Client: One aspartate on my target pairs with two light-chain arginines, while a heavy-chain tryptophan hydrogen-bonds to its backbone. The target is a GntR family transcriptional regulator from Kitasatospora, and the binder is an antibody Fv.

Target: MAESPINPSAPEWPYEQVAALLAEEIRAGKWTAGSLFATERDLSVRFGVARKTVRAALESLRADGLIYTIPRRGTFVEEPPASKNG

Starting design: VH: QVQLVQSGAEVKKPGASVKVSCKASGYTFTRRYINWVRQAPGQGLEWMGWINPNDGKTNYAQKVQGRVTMTADTSTSTAYMDLRSLRSDDTAVYYCARLNYYYAGGGWVWIPVWGQGTTVTVSS VL: DIVMTQTPLSLSVTPGQPASISCKSSQSFLNDYFLRRFYWYLQKPGQPPQLLIYEASKRLSGVPDRFSGSGSGTDFTLKISRVEAEDVGIYYCMQRIGLPITFGQGTKVEIK

Predicted starting complex, target first:
Amino acid sequence: MAESPINPSAPEWPYEQVAALLAEEIRAGKWTAGSLFATERDLSVRFGVARKTVRAALESLRADGLIYTIPRRGTFVEEPPASKNG
Amino acid sequence: QVQLVQSGAEVKKPGASVKVSCKASGYTFTRRYINWVRQAPGQGLEWMGWINPNDGKTNYAQKVQGRVTMTADTSTSTAYMDLRSLRSDDTAVYYCARLNYYYAGGGWVWIPVWGQGTTVTVSS
Amino acid sequence: DIVMTQTPLSLSVTPGQPASISCKSSQSFLNDYFLRRFYWYLQKPGQPPQLLIYEASKRLSGVPDRFSGSGSGTDFTLKISRVEAEDVGIYYCMQRIGLPITFGQGTKVEIK
Repeated sequence: MAESPINPSAPEWPYEQVAALLAEEIRAGKWTAGSLFATERDLSVRFGVARKTVRAALESLRADGLIYTIPRRGTFVEEPPASKNG
Repeated sequence: QVQLVQSGAEVKKPGASVKVSCKASGYTFTRRYINWVRQAPGQGLEWMGWINPNDGKTNYAQKVQGRVTMTADTSTSTAYMDLRSLRSDDTAVYYCARLNYYYAGGGWVWIPVWGQGTTVTVSS
Repeated sequence: DIVMTQTPLSLSVTPGQPASISCKSSQSFLNDYFLRRFYWYLQKPGQPPQLLIYEASKRLSGVPDRFSGSGSGTDFTLKISRVEAEDVGIYYCMQRIGLPITFGQGTKVEIK
């Protein structure tokens, strides 16, 4: 099991740390646009945090438009528009 | 292009309700949160809450919690903000807004886009 | 709530002279992820707010280069190198790190 990058003693809330790390992964191209994003369960295991912490982080990513969820289909990585019309 | 077009001005009496609409176009309506922000005359900007049109989940500012309902109609790509039990200090311009984001200058940028505003006047 | 405190609340500037507006946040913008959640707006009379600066320091396309934003952590500054008549209005800083989203109280800039 990989060492968790989340520091519960840091000034940032754990969900902010998770959100920042995932946002950087998406921005760096580690997730193919339009592809299935990780589940809450997988991220909870990966980061060593409660599922409610992951859920809060995903809410932040959705509010930014980096991911979107299709009911019964899953959560997907958004393709950034090439222009201001996104 | 992304547009947010709001309903027209309203004049209401104290105790009434108002429902402001925000018609979205130029994007997939369910993929972006809609924020509501208001500004009383001569005052600053106050965030009222947001809605995720995909599932209808909301987050309301504490000051309006219990008096506001935000909804989204995906069939018409229209968000609504319903404010009840109006008081004179609810007189304001009400804005809807969403984040516009795109790739520019070597990275993702997040640029808020605002509707034109809806004036609500609450007076006896 | 994250409190955004602007100073001064009012500025009267001779045309062509510089202006400087401070915004202090009760929560630090610790890195680029958080800085992407800091904005400056101008609201001209009778208009909705219009974005000037995103990511604390980047000018939106079409904004004149006399506007510049700087700062990090809790302290941010908007500068206008030479104030023009079209710059009159109320300037707001804004954060979207957390909920509620909050704005500074506004700084009214006018020409004397």

Consultant: That is target Asp64, numbering each chain sequentially rather than by an antibody scheme. All structures and binding outcomes here are computed predictions, not measurements. Each variant is compared with the parent, the best design so far.

Client: Light-chain Phe34 rests against target Glu12 and Glu16. What does Phe34Tyr do?

Consultant: It underperforms badly in silico, with no reliable binding pose. Adding a hydroxyl beside two glutamates looks harmless, and the contacts do not explain the loss.

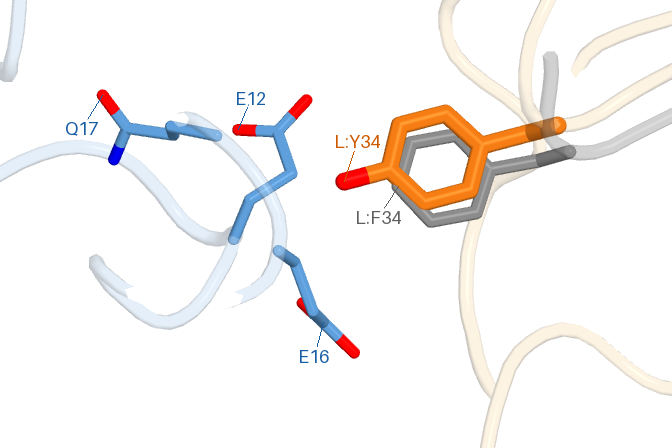
Light-chain Phe34Tyr, with the old side chain gray, the new one orange, and target Glu12, Glu16 and Gln17 blue. Each close-up shows one of several predicted models, with close polar atoms joined by dashes; the description keeps to bonds found in a majority of the models.

Client: And heavy-chain Leu99Pro + Tyr102Ser? Leu99 grazes target Ala63 and Asp64, while Tyr102 lies against Ser83 and Lys84.

Consultant: The pair underperforms by a wide margin and cannot be placed confidently. Proline restricts the backbone and may distort CDR-H3, but its effect cannot be separated from the serine's.

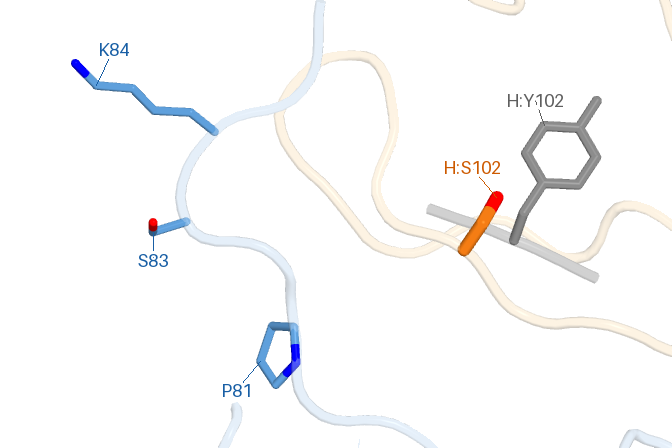
Heavy-chain Tyr102Ser with target Pro81, Ser83 and Lys84.

Client: Light-chain Tyr33 covers target Ala19, Ala20 and Ala23 and hydrogen-bonds to Ser60. How about Tyr33His?

Consultant: It underperforms the parent, and its pose is uncertain. Alanines leave a flat helical surface that suits an aromatic ring. Histidine, smaller and more polar, probably cannot both cover that patch and reach the serine.

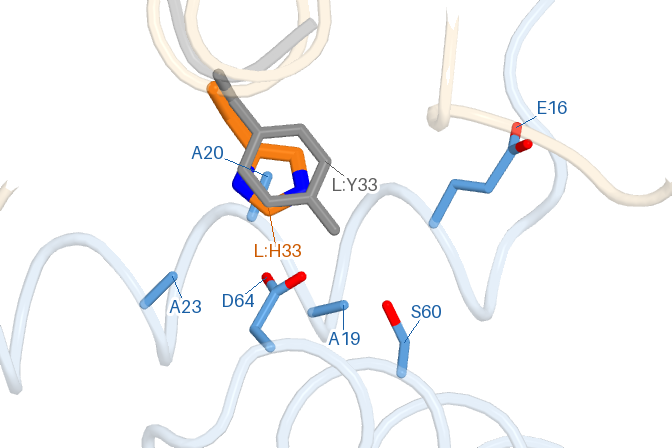
Light-chain Tyr33His with target Glu16, Ala19, Ala20, Ala23, Ser60 and Asp64.

Client: What about heavy-chain Asn52Arg + Asn54Thr? Asn52 brushes target Arg62, and Asn54 hydrogen-bonds to the backbone of Thr69.

Consultant: In silico this greatly underperforms, giving no dependable pose. The new arginine may repel target Arg62, or threonine may miss the backbone bond. Either substitution could be responsible.

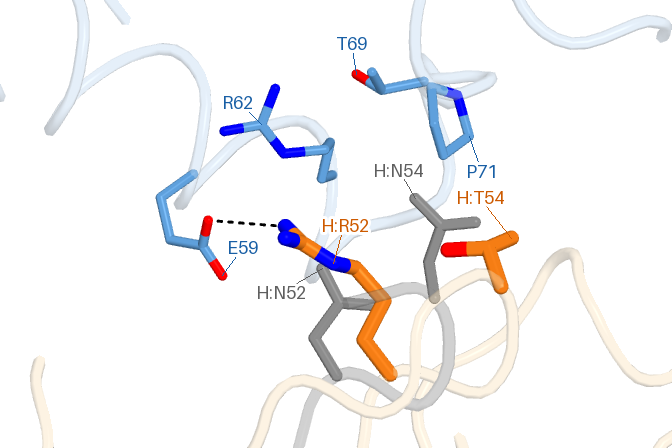
Heavy-chain Asn52Arg + Asn54Thr with target Glu59, Arg62, Thr69 and Pro71.

Client: Heavy-chain Arg31 leans on target Tyr68 and forms a salt bridge with Glu78. How does Arg31Tyr fare?

Consultant: It underperforms severely, and no convincing complex emerges. Tyrosine offers packing but no positive charge, which this acidic edge of the target probably favors.

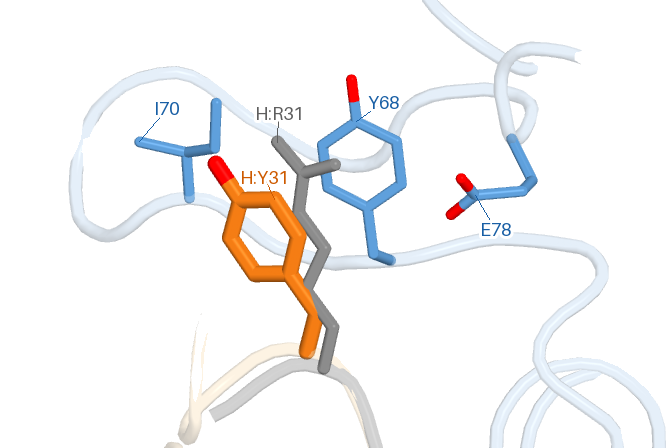
Heavy-chain Arg31Tyr with target Tyr68, Ile70 and Glu78.

Client: Heavy-chain Asn100 hydrogen-bonds to the backbone of target Lys84 and Gly86. What happens with Asn100Asp?

Consultant: It roughly matches the parent in silico and is not kept. Aspartate, similar in shape, trades those bonds for a salt bridge with target Lys84. Together with small contact changes elsewhere, the exchange seems about even.

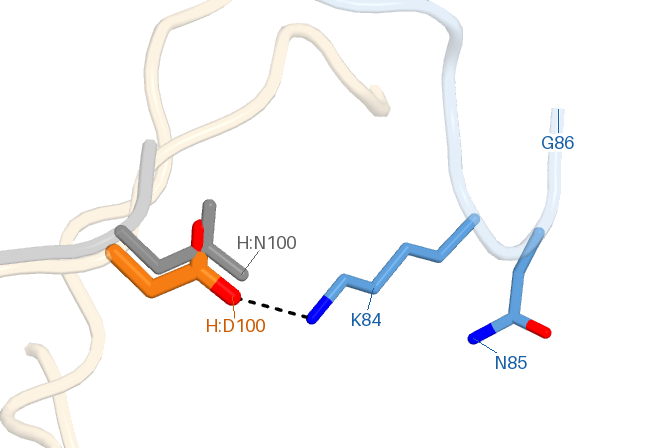
Heavy-chain Asn100Asp with target Lys84, Asn85 and Gly86.

Client: Take heavy-chain Asn100Gln + Tyr101Ser, changing that same asparagine and a ring that sits against target Gly65 and Pro80.

Consultant: That variant underperforms heavily, with no trustworthy pose. Glutamine's extra length may misplace the amide, while serine gives up the ring's packing. Their shares of the loss are unknown.

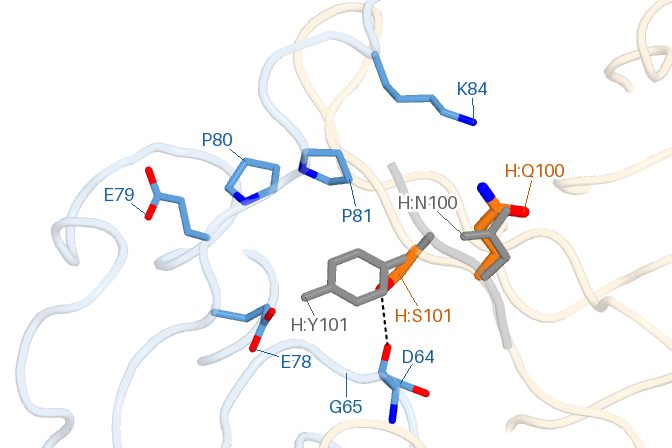
Heavy-chain Asn100Gln + Tyr101Ser with target Asp64, Gly65, Pro80, Lys84 and nearby residues.

Client: What of heavy-chain Trp108Ala + light-chain Leu30Val? The tryptophan contacts target Arg27, Leu66 and Pro80, and the leucine meets Glu12.

Consultant: Together they underperform. The pose shifts, with valine still touching Glu12 but alanine making no lasting contact. Losing the large ring is the likelier cause, though it is not isolated here.

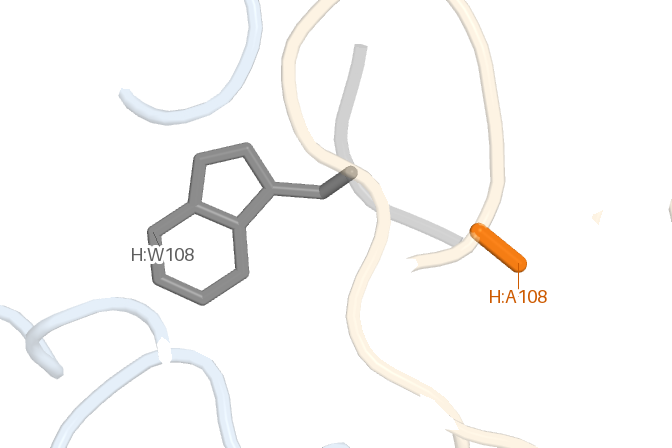
Heavy-chain Trp108Ala, with the old binder laid onto the new pose and no target residue close enough to draw.

Client: Heavy-chain Trp50 sits on target Ala63. How does Trp50Tyr compare?

Consultant: It underperforms sharply in silico, leaving the pose unresolved. Alanine protrudes so little that tryptophan's broad ring may be needed to fill the space over it.

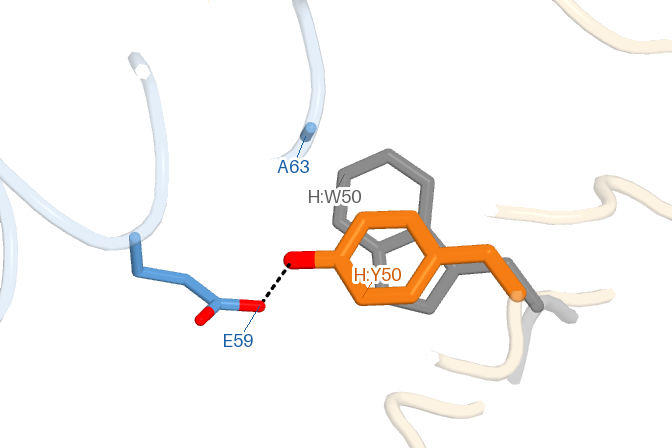
Heavy-chain Trp50Tyr with target Glu59 and Ala63.

Client: And heavy-chain Tyr102Lys + light-chain Leu30Pro? The tyrosine meets target Ser83 and Lys84, the leucine Glu12.

Consultant: This combination underperforms the parent. Lysine hydrogen-bonds to the backbone of target Gly86, and proline keeps the Glu12 contact. Among other rearrangements, heavy-chain Trp108 leaves target Arg27 and heavy-chain Tyr101 leaves Pro80, which may outweigh the gains.

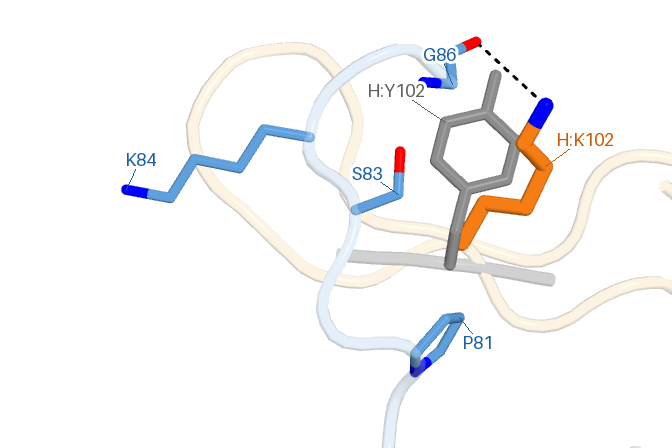
Heavy-chain Tyr102Lys with target Pro81, Ser83, Lys84 and Gly86.

Client: What does heavy-chain Asn100Leu do, where asparagine bonds to the backbone of the target's tail?

Consultant: It underperforms drastically, without a credible pose. Leucine is of similar size, but its side chain cannot hydrogen-bond. Since aspartate is tolerated, polarity seems to matter here.

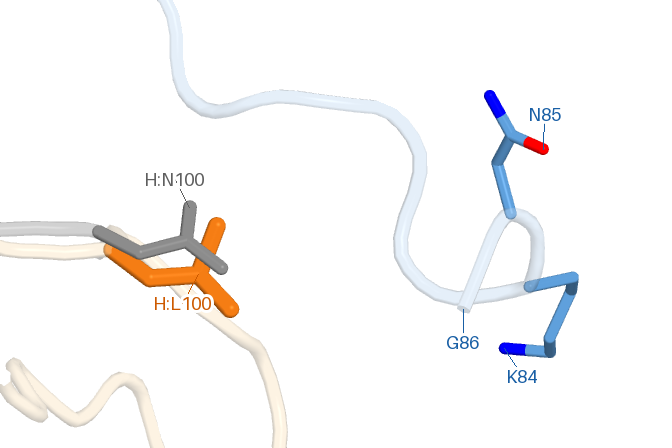
Heavy-chain Asn100Leu with target Lys84, Asn85 and Gly86.

Client: Consider heavy-chain Arg32Ser + Trp110Val. Arg32 pairs with target Glu78, while Trp110 bonds to the Asp64 backbone and lies against Asp64 and Leu66.

Consultant: The variant comes out about level in silico, so the parent stays. Neither new residue holds a steady contact, but the pose shifts. Heavy-chain Tyr101 gains a backbone hydrogen bond with target Asp64, and light-chain Arg37 bonds to target Ser60, which plausibly compensates.

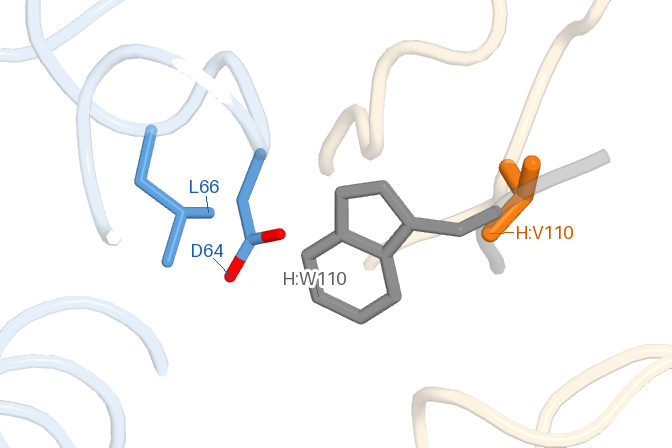
Heavy-chain Trp110Val with target Asp64 and Leu66.

Client: Heavy-chain Ala104 has no stable contact with the target. What comes of Ala104Ser?

Consultant: It outperforms in silico and becomes the parent. Serine makes no stable contact either, although heavy-chain Trp50 now meets target Glu59 and light-chain Gln27 hydrogen-bonds to target Glu16. An indirect effect on loop shape is possible, but the contacts do not establish the cause.

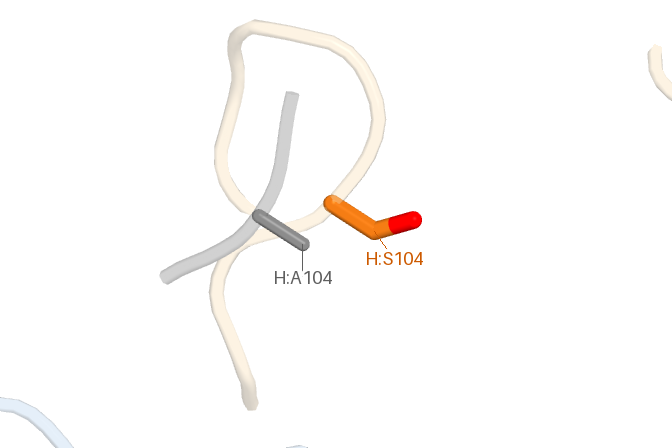
Heavy-chain Ala104Ser, with no target residue close enough to draw.

Client: On that parent, how does heavy-chain Tyr101Ser + light-chain Phe34Tyr do? Tyr101 now touches target Leu66 and Pro81, and Phe34 still meets Glu12 and Glu16.

Consultant: It underperforms. Serine makes a backbone-to-backbone bond with target Asp64, and the new tyrosine keeps both glutamate contacts while hydrogen-bonding to Glu16. So the hydroxyl can fit, yet both variants carrying it lose ground. Removing the heavy-chain ring may also contribute.

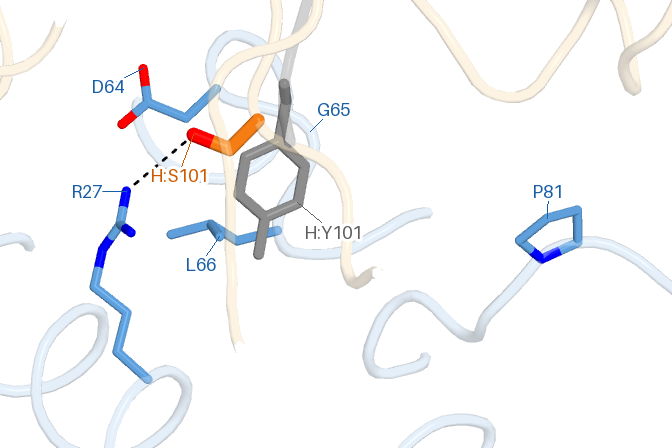
Heavy-chain Tyr101Ser with target Arg27, Asp64, Gly65, Leu66 and Pro81.

Client: What about heavy-chain Arg32Tyr, at the salt bridge with target Glu78?

Consultant: It underperforms by a large margin, and no pose is reliable. Lost charge may be only part of the reason, since the earlier variant with serine here holds level. Tyrosine's bulky ring may be harder to accommodate.

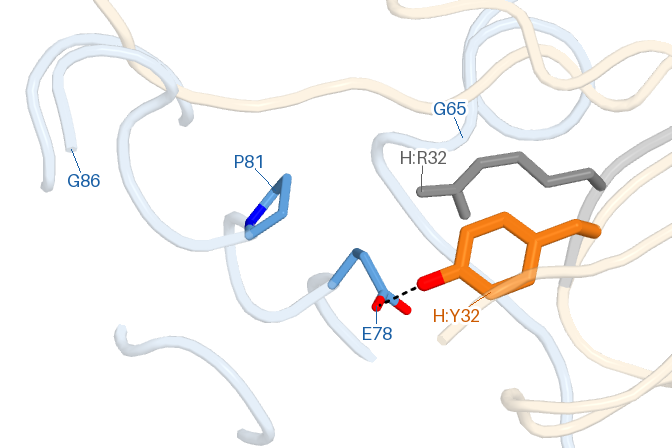
Heavy-chain Arg32Tyr with target Gly65, Glu78, Pro81 and Gly86.

Client: And heavy-chain Tyr102Gln + Trp108Tyr? In the parent, Tyr102 rests on target Ser83 and Lys84, and Trp108 on Arg27 and Pro80.

Consultant: This pair strongly outperforms in silico and is carried forward. In a shifted pose, Tyr108 nestles against target Ile26, Arg27, Leu66 and Glu78, while Gln102 only skims Glu78 and Pro81. Heavy-chain Tyr101 gains a hydrogen bond to target Arg27, heavy-chain Arg31 switches from Glu78 to Glu79, and heavy-chain Asn54 trades its Thr69 bond for contact with Pro71.

The smaller ring may fit better beside target Ile26 and Leu66, and releasing the tail may let the loop settle there. Neither substitution can take the credit alone.

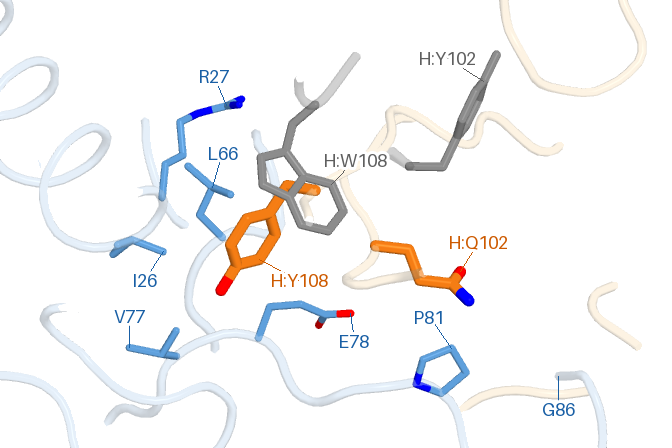
Heavy-chain Tyr102Gln + Trp108Tyr with target Ile26, Arg27, Leu66, Val77, Glu78, Pro81 and Gly86.

Client: Heavy-chain Asn100 now only grazes target Asp64 and Gly65. What does Asn100Val give?

Consultant: It greatly underperforms the new parent, with no dependable pose. Such light contacts do not explain that. As with leucine, a nonpolar side chain may fail to support the loop's shape.

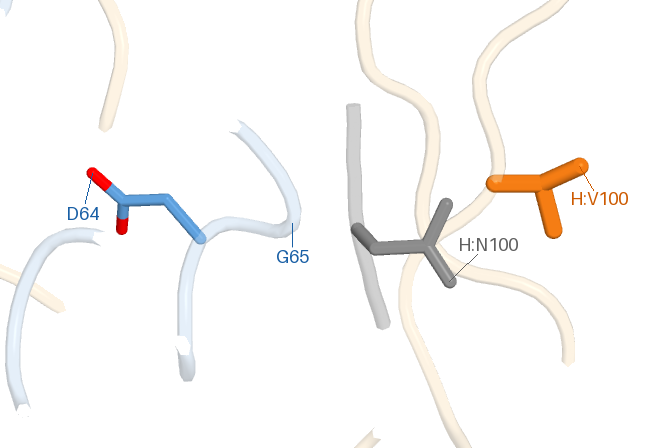
Heavy-chain Asn100Val laid onto the parent's pose, with target Asp64 and Gly65.

Client: Which design is best overall?

Consultant: The one carrying heavy-chain Tyr102Gln + Ala104Ser + Trp108Tyr, with the light chain unchanged. It far outperforms the start in silico, and its interface is confidently predicted.

Final design: VH: QVQLVQSGAEVKKPGASVKVSCKASGYTFTRRYINWVRQAPGQGLEWMGWINPNDGKTNYAQKVQGRVTMTADTSTSTAYMDLRSLRSDDTAVYYCARLNYQYSGGGYVWIPVWGQGTTVTVSS VL: DIVMTQTPLSLSVTPGQPASISCKSSQSFLNDYFLRRFYWYLQKPGQPPQLLIYEASKRLSGVPDRFSGSGSGTDFTLKISRVEAEDVGIYYCMQRIGLPITFGQGTKVEIK

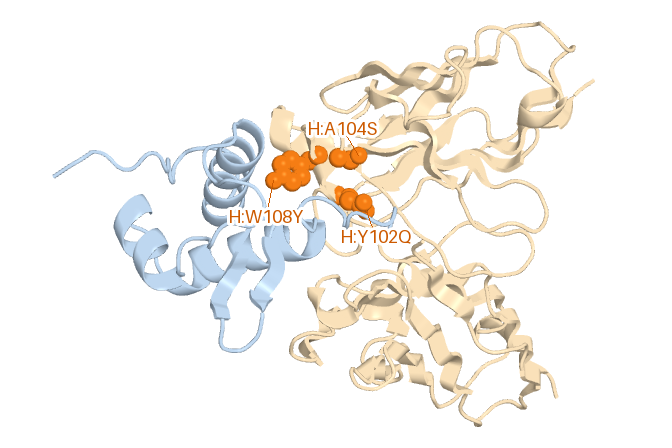
The whole final complex, with the target pale blue, the binder pale orange and the side chains that differ from the start as orange spheres.

Client: So what does this target want from a binder?

Consultant: The predictions favor aromatic rings on its small nonpolar patches. Light-chain Tyr33 covers the alanine-rich helix, light-chain Phe34 lies along Glu12 and Glu16, and heavy-chain Tyr33 and Trp50 cover Ala63. Heavy-chain Tyr101 and Tyr108 gather around target Arg27 and Leu66, with heavy-chain Tyr103 on Pro80.

They also favor complementary charge. Light-chain Arg37 and Arg96 hold target Asp64, and light-chain Glu55 pairs with Arg27, though no variant tests those residues. Heavy-chain Arg31 and Arg32 meet target Glu79 and Glu78. Within heavy-chain CDR-H3, the preference is for asparagine or aspartate at 100 and serine at 104, despite little direct contact in the final design.

The predictions argue against nonpolar residues at heavy-chain 100, tyrosine at heavy-chain 31 or 32, and seemingly mild ring swaps at heavy-chain 50 or light-chain 33 and 34. Gripping the target's tail appears dispensable, as the favored design packs around Ile26, Arg27 and Leu66 while keeping Asp64 paired.